Researcher: The target is ribosomal RNA large subunit methyltransferase H, from Actinomycetota.

Target sequence: MRVSIICVGRLTREYQGVWRHYERLLRPYLSLEVFEVPESPLALGEDQARAKEGAALLGLFRKGAFAVAVDPRGTEYSSEAWSAFLAGKKVDGQSSFQFVLGGASGLDSRVLEAAHTRWSLSSLTFPHQMARCIVLEQLYRGLRIERGEPYHH

Starting binder: MEKELTAEEIYELADKQNDGAKIYFMFVGIWADENGIRLTKKELYELAEEVKREAEENGIDPFDFLRRKYR

Predicted starting complex, target first:
């Protein structure tokens, strides 16, 4: 299973610590790549920042990968339902996944339209760096559920 | 019970939390370690819950919240 994270900007040092924790836990289960596009300045305004970041993110989409847009407008899943969704895609022969995350201004509609599915981590909006870390944690949780391995009791 | 935790002990406690709580324990643990702040088990649980509430209810970045609370 190959996973690419396509995202905006760099993580602060604190979020890098959280990220590295889950990245290490994921290593036995999947190949992980991260592609960061430049973060637009806040002074640019949300609409222009979102459009510029969206264009860069779209340029990183790969033919043959299953693209998941992480966005509050997507479908919410329980951890069990999420694990089953991924397992089902793998059974159907999908081996390459791309998770697309926006910056502080969110994902442009063109990105949402190009993705194969949309995934909401919560009905609430999370800060974008936090969302990136939650994606890794949910991937790890889903893999532990699929294998029947304890992660929390 | 009022013993201050090492960073390793915090990570072990985080790994034992339920699905909805685990990431917030990690946020608090990493932040405390980065800032040289020592927490008891009780303090860790209370702070992780508070960070969770603020992030989920108010959309506040966990590390921005922690910096404001402990500046």
């Amino acid at each position: 299973m190959r996973v690419s994270i396509i995202c905006v900007g760099r993580l602060t040092r604190e979020y890098q610590g959280v990220w590295r924790h889950y990245e290490r836990l994921l290593r036995p289960y999947l190949s992980l790549e991260v592609f960061e596009v430049p973060e637009s300045p806040l002074a640019l305004g949300e609409d222009q920042a979102r459009a510029k970041e969206g264009a860069a993110l779209l340029g990183l989409f790969r033919k043959g990968a299953f693209a998941v847009a992480v966005d509050p407008r997507g479908t919410e899943y329980s951890s069990e339902a999420w694990s089953a969704f991924l397992a089902g895609k793998k059974v159907d022969g999908q081996s390459s996944f791309q998770f697309v995350l926006g910056g502080a201004s969110g994902l442009d509609s063109r990105v949402l339209e190009a993705a194969h599915t949309r995934w909401s981590l919560s009905s609430l909006t999370f800060p974008h760096q936090m969302a990136r870390c939650i994606v890794l944690e949910q991937l790890y949780r889903g893999l532990r559920i699929e294998r029947g391995e304890p992660y929390h009791h | 019970m009022e013993k201050e935790l090492t960073a390793e002990e915090i990570y072990e406690l985080a790994d034992k939390q339920n699905d909805g709580a685990k990431i917030y324990f990690m946020f608090v643990g990493i932040w405390a370690d980065e800032n040289g702040i020592r927490l008891t088990k009780k303090e860790l649980y209370e702070l992780a819950e508070e960070v969770k509430r603020e992030a989920e209810e108010n959309g506040i970045d966990p590390f921005d919240f922690l910096r404001r609370k402990y500046r």

Modeller: All structures and effects on binding here are computed, not measured.

Researcher: The first trial makes Asp19Ser in a binder loop and Glu57Asp in helix 3. What happens?

Modeller: Predicted affinity is essentially unchanged, so the starting design remains the template. Ser19 gives up a salt bridge to target Arg141 but hydrogen-bonds to target Ser79, perhaps an even trade. Glu57 only grazed the target, and Asp57 makes no lasting contact.

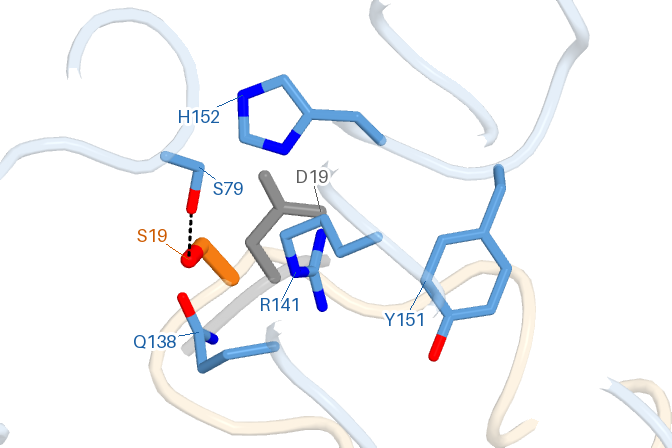
Asp19Ser near target Ser79 and Arg141, with the old side chain gray, the new one orange and target residues blue. The close-ups each come from a single predicted structure, whose polar contacts are dashed; a bond that most other predictions lack is treated as absent in the text.

Researcher: What about Asp19Glu alone?

Modeller: It is predicted to be tolerated, without gain, and the template stays. The longer acid hydrogen-bonds to target Ser79, but loses the Arg141 salt bridge and approaches the target's like-charged Glu80. That bridge seems replaceable.

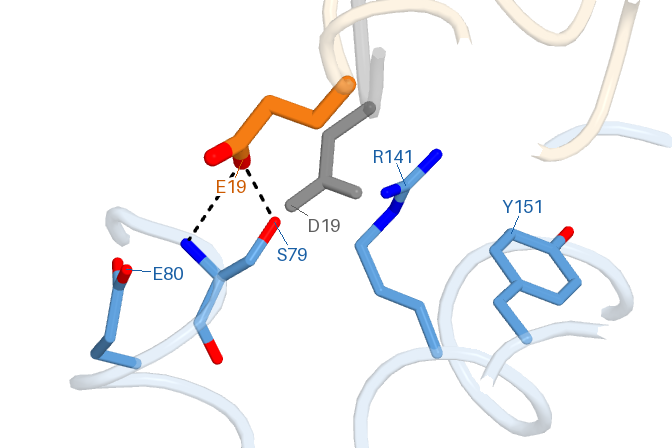
Asp19Glu with target Ser79, Glu80 and Arg141.

Researcher: And Lys22Asn, in helix 2?

Modeller: Predicted affinity rises sharply, making this the template. Lys22 touched target Tyr151 and hydrogen-bonded to its backbone, but sat near positive Arg141. Asn22 has no stable contact. Elsewhere, binder Asp15 gains a hydrogen bond to target His21, Ile23 reaches target Cys133, and Asp19 loses its salt bridge. Relief of repulsion may contribute, or the lysine may simply have fitted poorly.

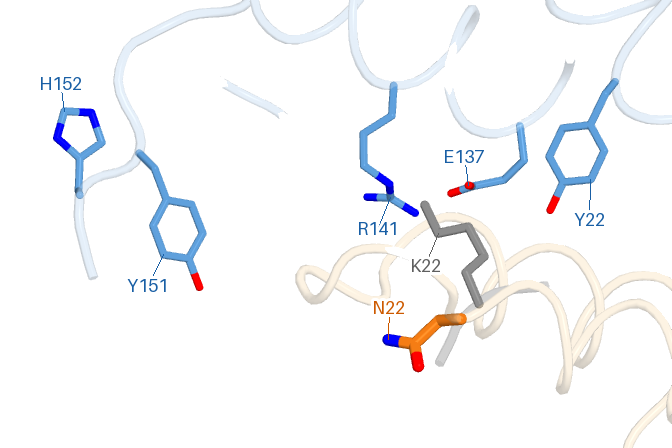
Lys22Asn with target Glu137, Arg141 and Tyr151.

Researcher: Next come Asp19Thr, Glu34Arg in helix 2 and Phe63Trp in helix 4.

Modeller: The set is computed to be strongly unfavorable and is dropped. Thr19 bonds to target Ser79 and Arg34 pairs with target Glu14, but Trp63 leaves phenylalanine's place against Glu14 and Tyr15 for Pro127 and Met130. The binder shifts, weakening the packing of its Ile23 and Tyr24. The larger ring may not fit, though its effect isn't isolated.

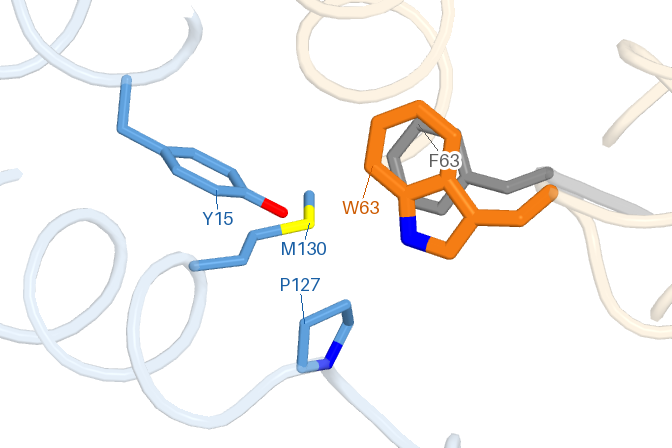
Phe63Trp with target Tyr15, Pro127 and Met130, the old binder overlaid on the new pose.

Researcher: How do Gln17Val, Gly20Ala and Ala21Val fare, where the loop enters helix 2?

Modeller: They are predicted to impair binding severely, so the template holds. Position 17 loses its backbone hydrogen bond to target Arg141, and neither Ala20 nor Val21 makes steady contact. Replacing a flexible glycine and adding branched side chains could strain this turn, which contacts alone wouldn't show.

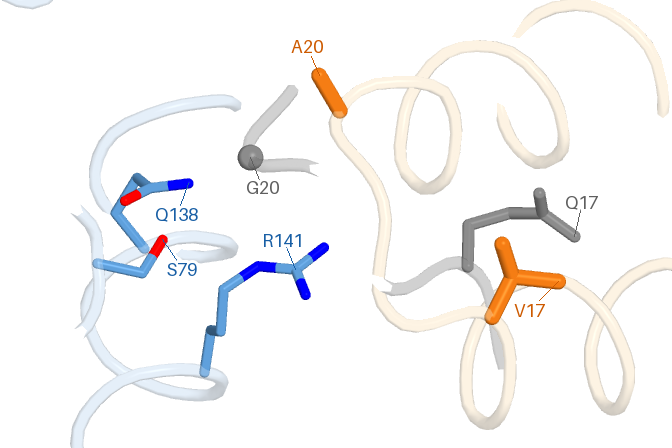
Gln17Val and Gly20Ala near target Ser79, Gln138 and Arg141.

Researcher: Now Met26Leu in helix 2, Gly59Ala in a loop and Arg67Met in helix 4?

Modeller: Predicted affinity falls, and they are discarded. Leu26 keeps methionine's contacts with target His21 and Tyr22 and adds Val18, while position 59 still only brushes the target. Met67 cannot form arginine's salt bridge to target Glu14, a plausible cost, although the three changes can't be separated.

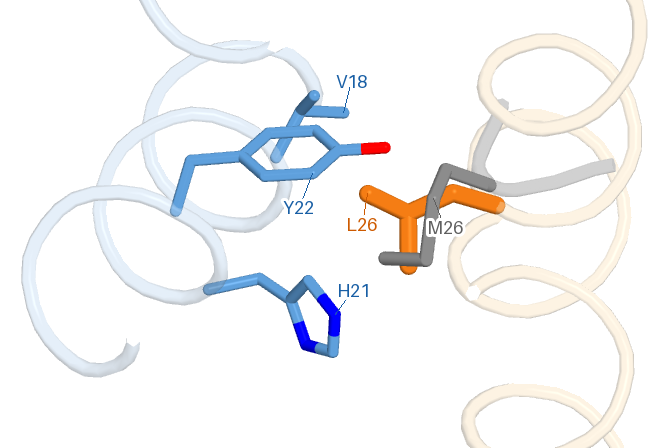
Met26Leu with target Val18, His21 and Tyr22.

Researcher: What of Ile30Met and Glu34Met in helix 2, with Glu56Phe in helix 3?

Modeller: This combination is predicted to be very damaging and isn't kept. Ile30 lay against target Glu14, Gly17 and Val18, whereas Met30 retains only Val18. Met34 picks up Glu14, and position 56 moves from Leu124 to Phe126 and Met130. The binder is displaced, and its Tyr24 loses Met130. Extra hydrophobic bulk may disturb the fit.

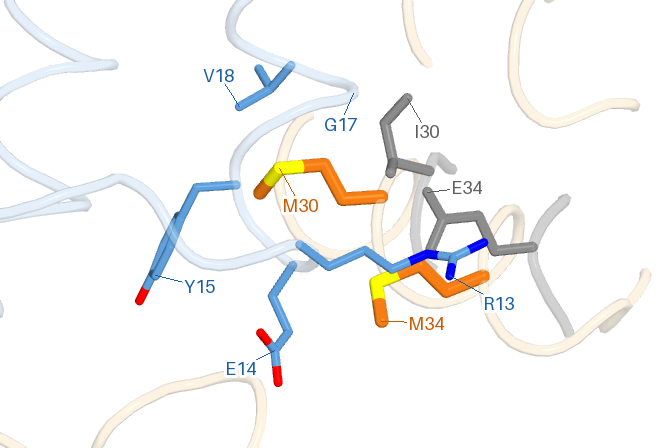
Ile30Met and Glu34Met with target Glu14, Gly17 and Val18.

Researcher: Suppose helix 2 takes Met26Val and Phe27Met.

Modeller: The pair is computed to be favorable and becomes the template. The smaller Val26 still meets target His21 and Tyr22. Met27 keeps phenylalanine's contacts with target Tyr15 and Met130, giving up Val18. Binder Tyr11 now reaches target His21, and Asp15 forms a salt bridge with target Arg144. Slimmer nonpolar side chains may let the helix settle better, though neither earns the credit alone.

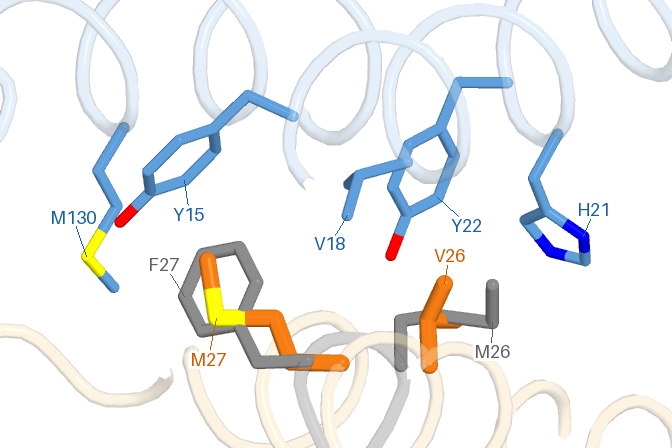
Phe27Met and Met26Val with target Tyr15, His21, Tyr22 and Met130.

Researcher: Along the same helix, what do Asn22Arg, Ile30Val and Glu34Gln do?

Modeller: They are predicted to improve binding, and all enter the template. Asn22 had come to hydrogen-bond with target Tyr22 and Tyr151. Arg22 instead forms a salt bridge with Glu137, despite neighboring Arg141, so positive charge here seems acceptable when it has a partner. Val30 preserves contact with target Gly17 and Val18. Neutral Gln34 removes a like-charge encounter with target Glu14 and hydrogen-bonds to the Arg13 backbone, while binder Trp31 gains Glu14. Any of these could contribute.

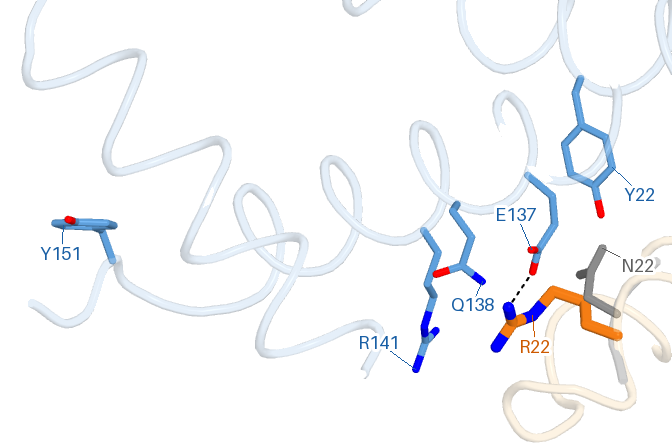
Asn22Arg with target Tyr22, Glu137 and Arg141.

Researcher: Then Tyr11Ile in helix 1, together with Glu56Met?

Modeller: Predicted affinity drops, so neither is carried forward. Like their predecessors, Ile11 touches target His21 and Met56 touches target Leu124. Binder Arg22 changes some partners and Asp15 loses its bridge to target Arg144, which may matter, but the substituted residues' own contacts don't explain the decline.

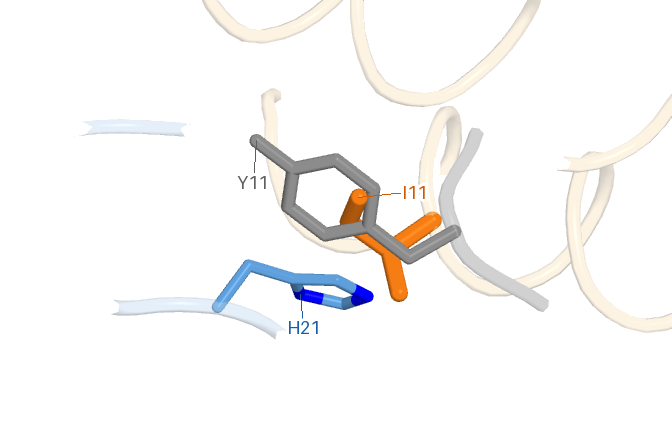
Tyr11Ile beside target His21.

Researcher: How about Met27Tyr by itself?

Modeller: It is computed to be highly unfavorable, and methionine stays. Tyr27 keeps target Tyr15 and Met130 and adds Val18, while binder Asp61 loses target Pro127. Phenylalanine made the same contacts in earlier templates, so the hydroxyl may suit this largely nonpolar patch poorly, or a rigid ring may no longer fit.

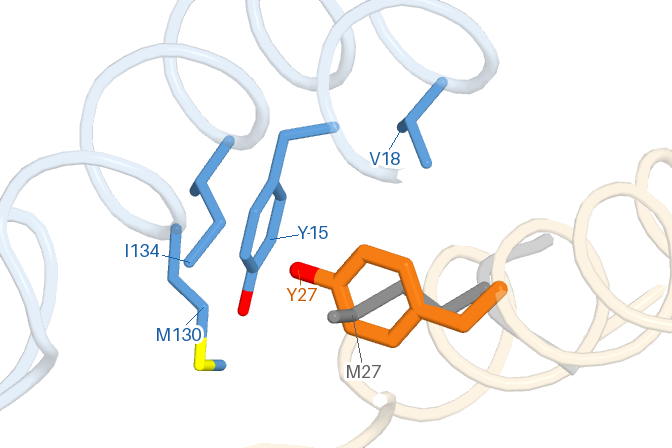
Met27Tyr with target Tyr15, Val18 and Met130.

Researcher: What follows from Val26Thr, Glu56Ala and Phe63Asn?

Modeller: Predicted affinity falls steeply, and the template is retained. No reliable binding arrangement emerges, so new contacts can't be read. Val26 rested on target His21 and Tyr22, Glu56 on Leu124, and Phe63 on Glu14, Tyr15 and Val18. Making two nonpolar packing residues polar is a likely cause.

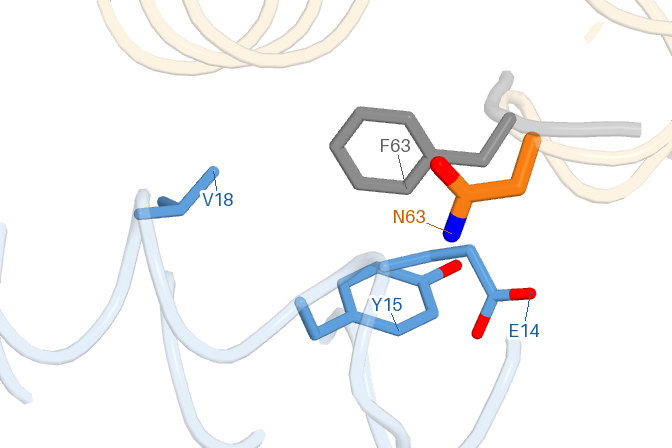
Phe63Asn with target Glu14, Tyr15 and Val18.

Researcher: And Tyr11Ile with Gln34Tyr and, in helix 4, Pro62Phe?

Modeller: These are predicted to impair binding greatly and are set aside. The binder's placement is again too uncertain to interpret. In the template, Tyr11 meets target His21, Gln34 bonds to the Arg13 backbone and Pro62 lies against Met130. Large rings might crowd the latter two sites, and losing proline could alter the start of helix 4.

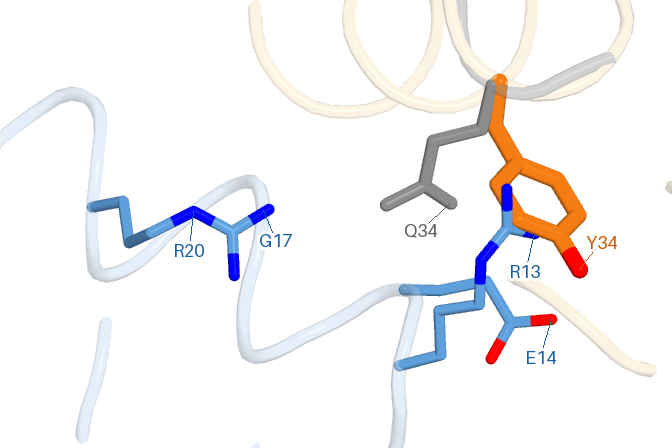
Gln34Tyr near target Arg13 and Glu14, the variant overlaid on the template's pose.

Researcher: Consider Tyr11Glu and Asp15Met in helix 1, plus Val26Ala.

Modeller: The computed effect is heavily unfavorable, leaving the template as it is. Glu11 adds a hydrogen bond to target His21 and a salt bridge to target Arg24. However, Met15 trades the Arg144 bridge for contact with Leu25, and Ala26 keeps target Tyr22 but no longer reaches His21. Those losses apparently outweigh the new bonds.

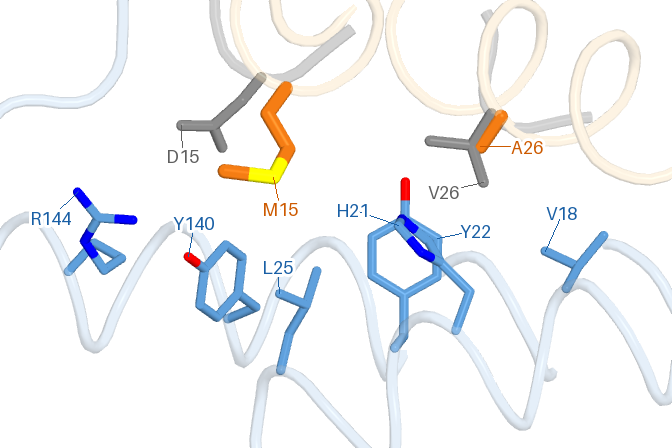
Asp15Met and Val26Ala with target His21, Tyr22, Leu25 and Arg144.

Researcher: What does Tyr24Glu do in helix 2?

Modeller: It is predicted to be damaging, so tyrosine remains. The ring lay against target Met130, whereas glutamate finds no stable partner, and binder Arg22 loses its bridge to target Glu137. A charged side chain seems a poor replacement beside that nonpolar methionine.

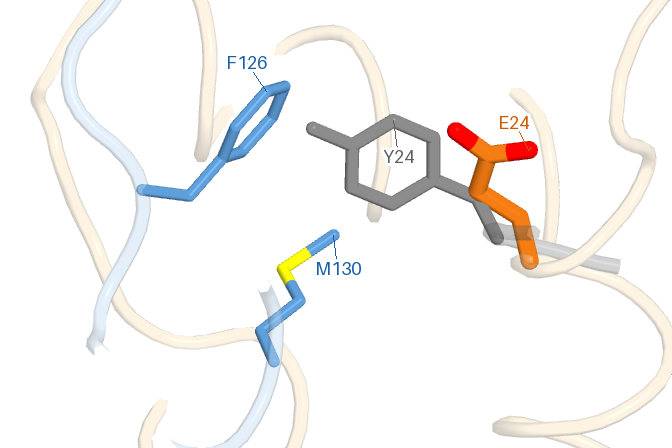
Tyr24Glu near target Phe126 and Met130.

Researcher: And Phe63Leu alone?

Modeller: Predicted affinity falls markedly, and the substitution is rejected. Leu63 still touches target Glu14 and Tyr15 but misses Val18. Binder Trp31 and Gln34 also lose their hold on target Glu14 and Arg13, respectively. Since the sets containing tryptophan or asparagine here also fared badly, phenylalanine's size and flat shape appear to matter.

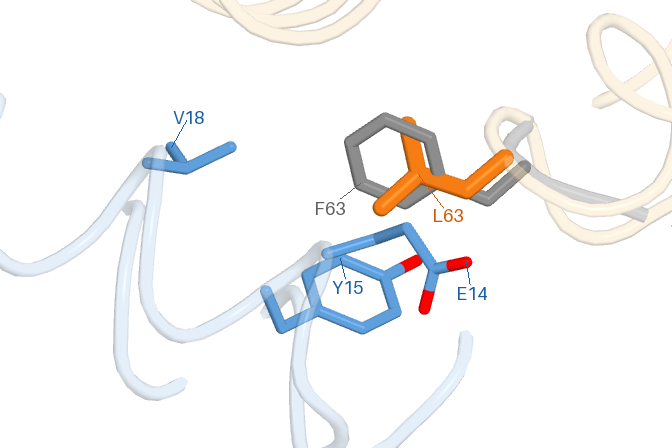
Phe63Leu with target Glu14, Tyr15 and Val18.

Researcher: Which design comes out best overall?

Modeller: The template carrying Lys22Arg, Met26Val, Phe27Met, Ile30Val and Glu34Gln. It is predicted to bind far better than the starting design, with a confidently modelled interface.

Final binder: MEKELTAEEIYELADKQNDGARIYFVMVGVWADQNGIRLTKKELYELAEEVKREAEENGIDPFDFLRRKYR

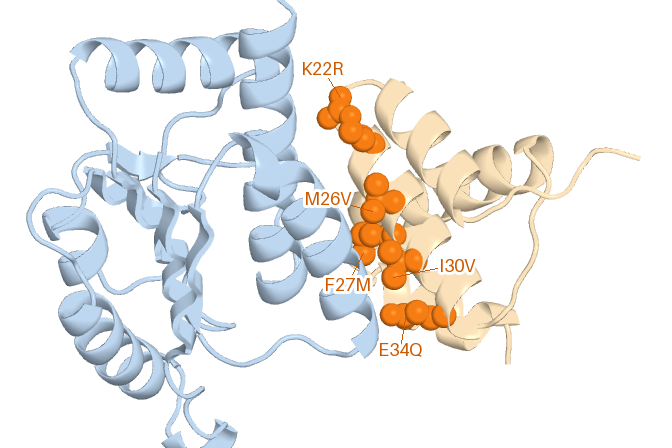
The final complex, with the target pale blue, the binder pale orange and side chains that differ from the start as orange spheres.

Researcher: So what does this target want from a binder?

Modeller: The predictions favor a closely fitted nonpolar center. Binder Ile23 covers target Ile134 and Glu137, Tyr24 and Pro62 meet Met130, and Met27 spans Tyr15 and Met130. Compact valines at 26 and 30 face the target helix running from Gly17 to Tyr22, and Phe63 covers Glu14, Tyr15 and Val18.

Around that center, they favor matched polar partners: binder Asp15 with target Arg144, Arg22 with Glu137, Arg67 with Glu14, and neutral Gln34 with the Arg13 backbone. Several of these preferences rest on grouped substitutions, so they are less certain. Position 19 accepts aspartate, serine or glutamate.

The clearest things to avoid are lysine at 22 in the starting context, glutamate at 24, tyrosine at 27 and leucine at 63. More tentatively, the predictions disfavor added bulk around the 17 to 21 turn or at 30 and 62, and polar or very small residues at 26. Extra contacts seem to offer little when they disturb the central fit.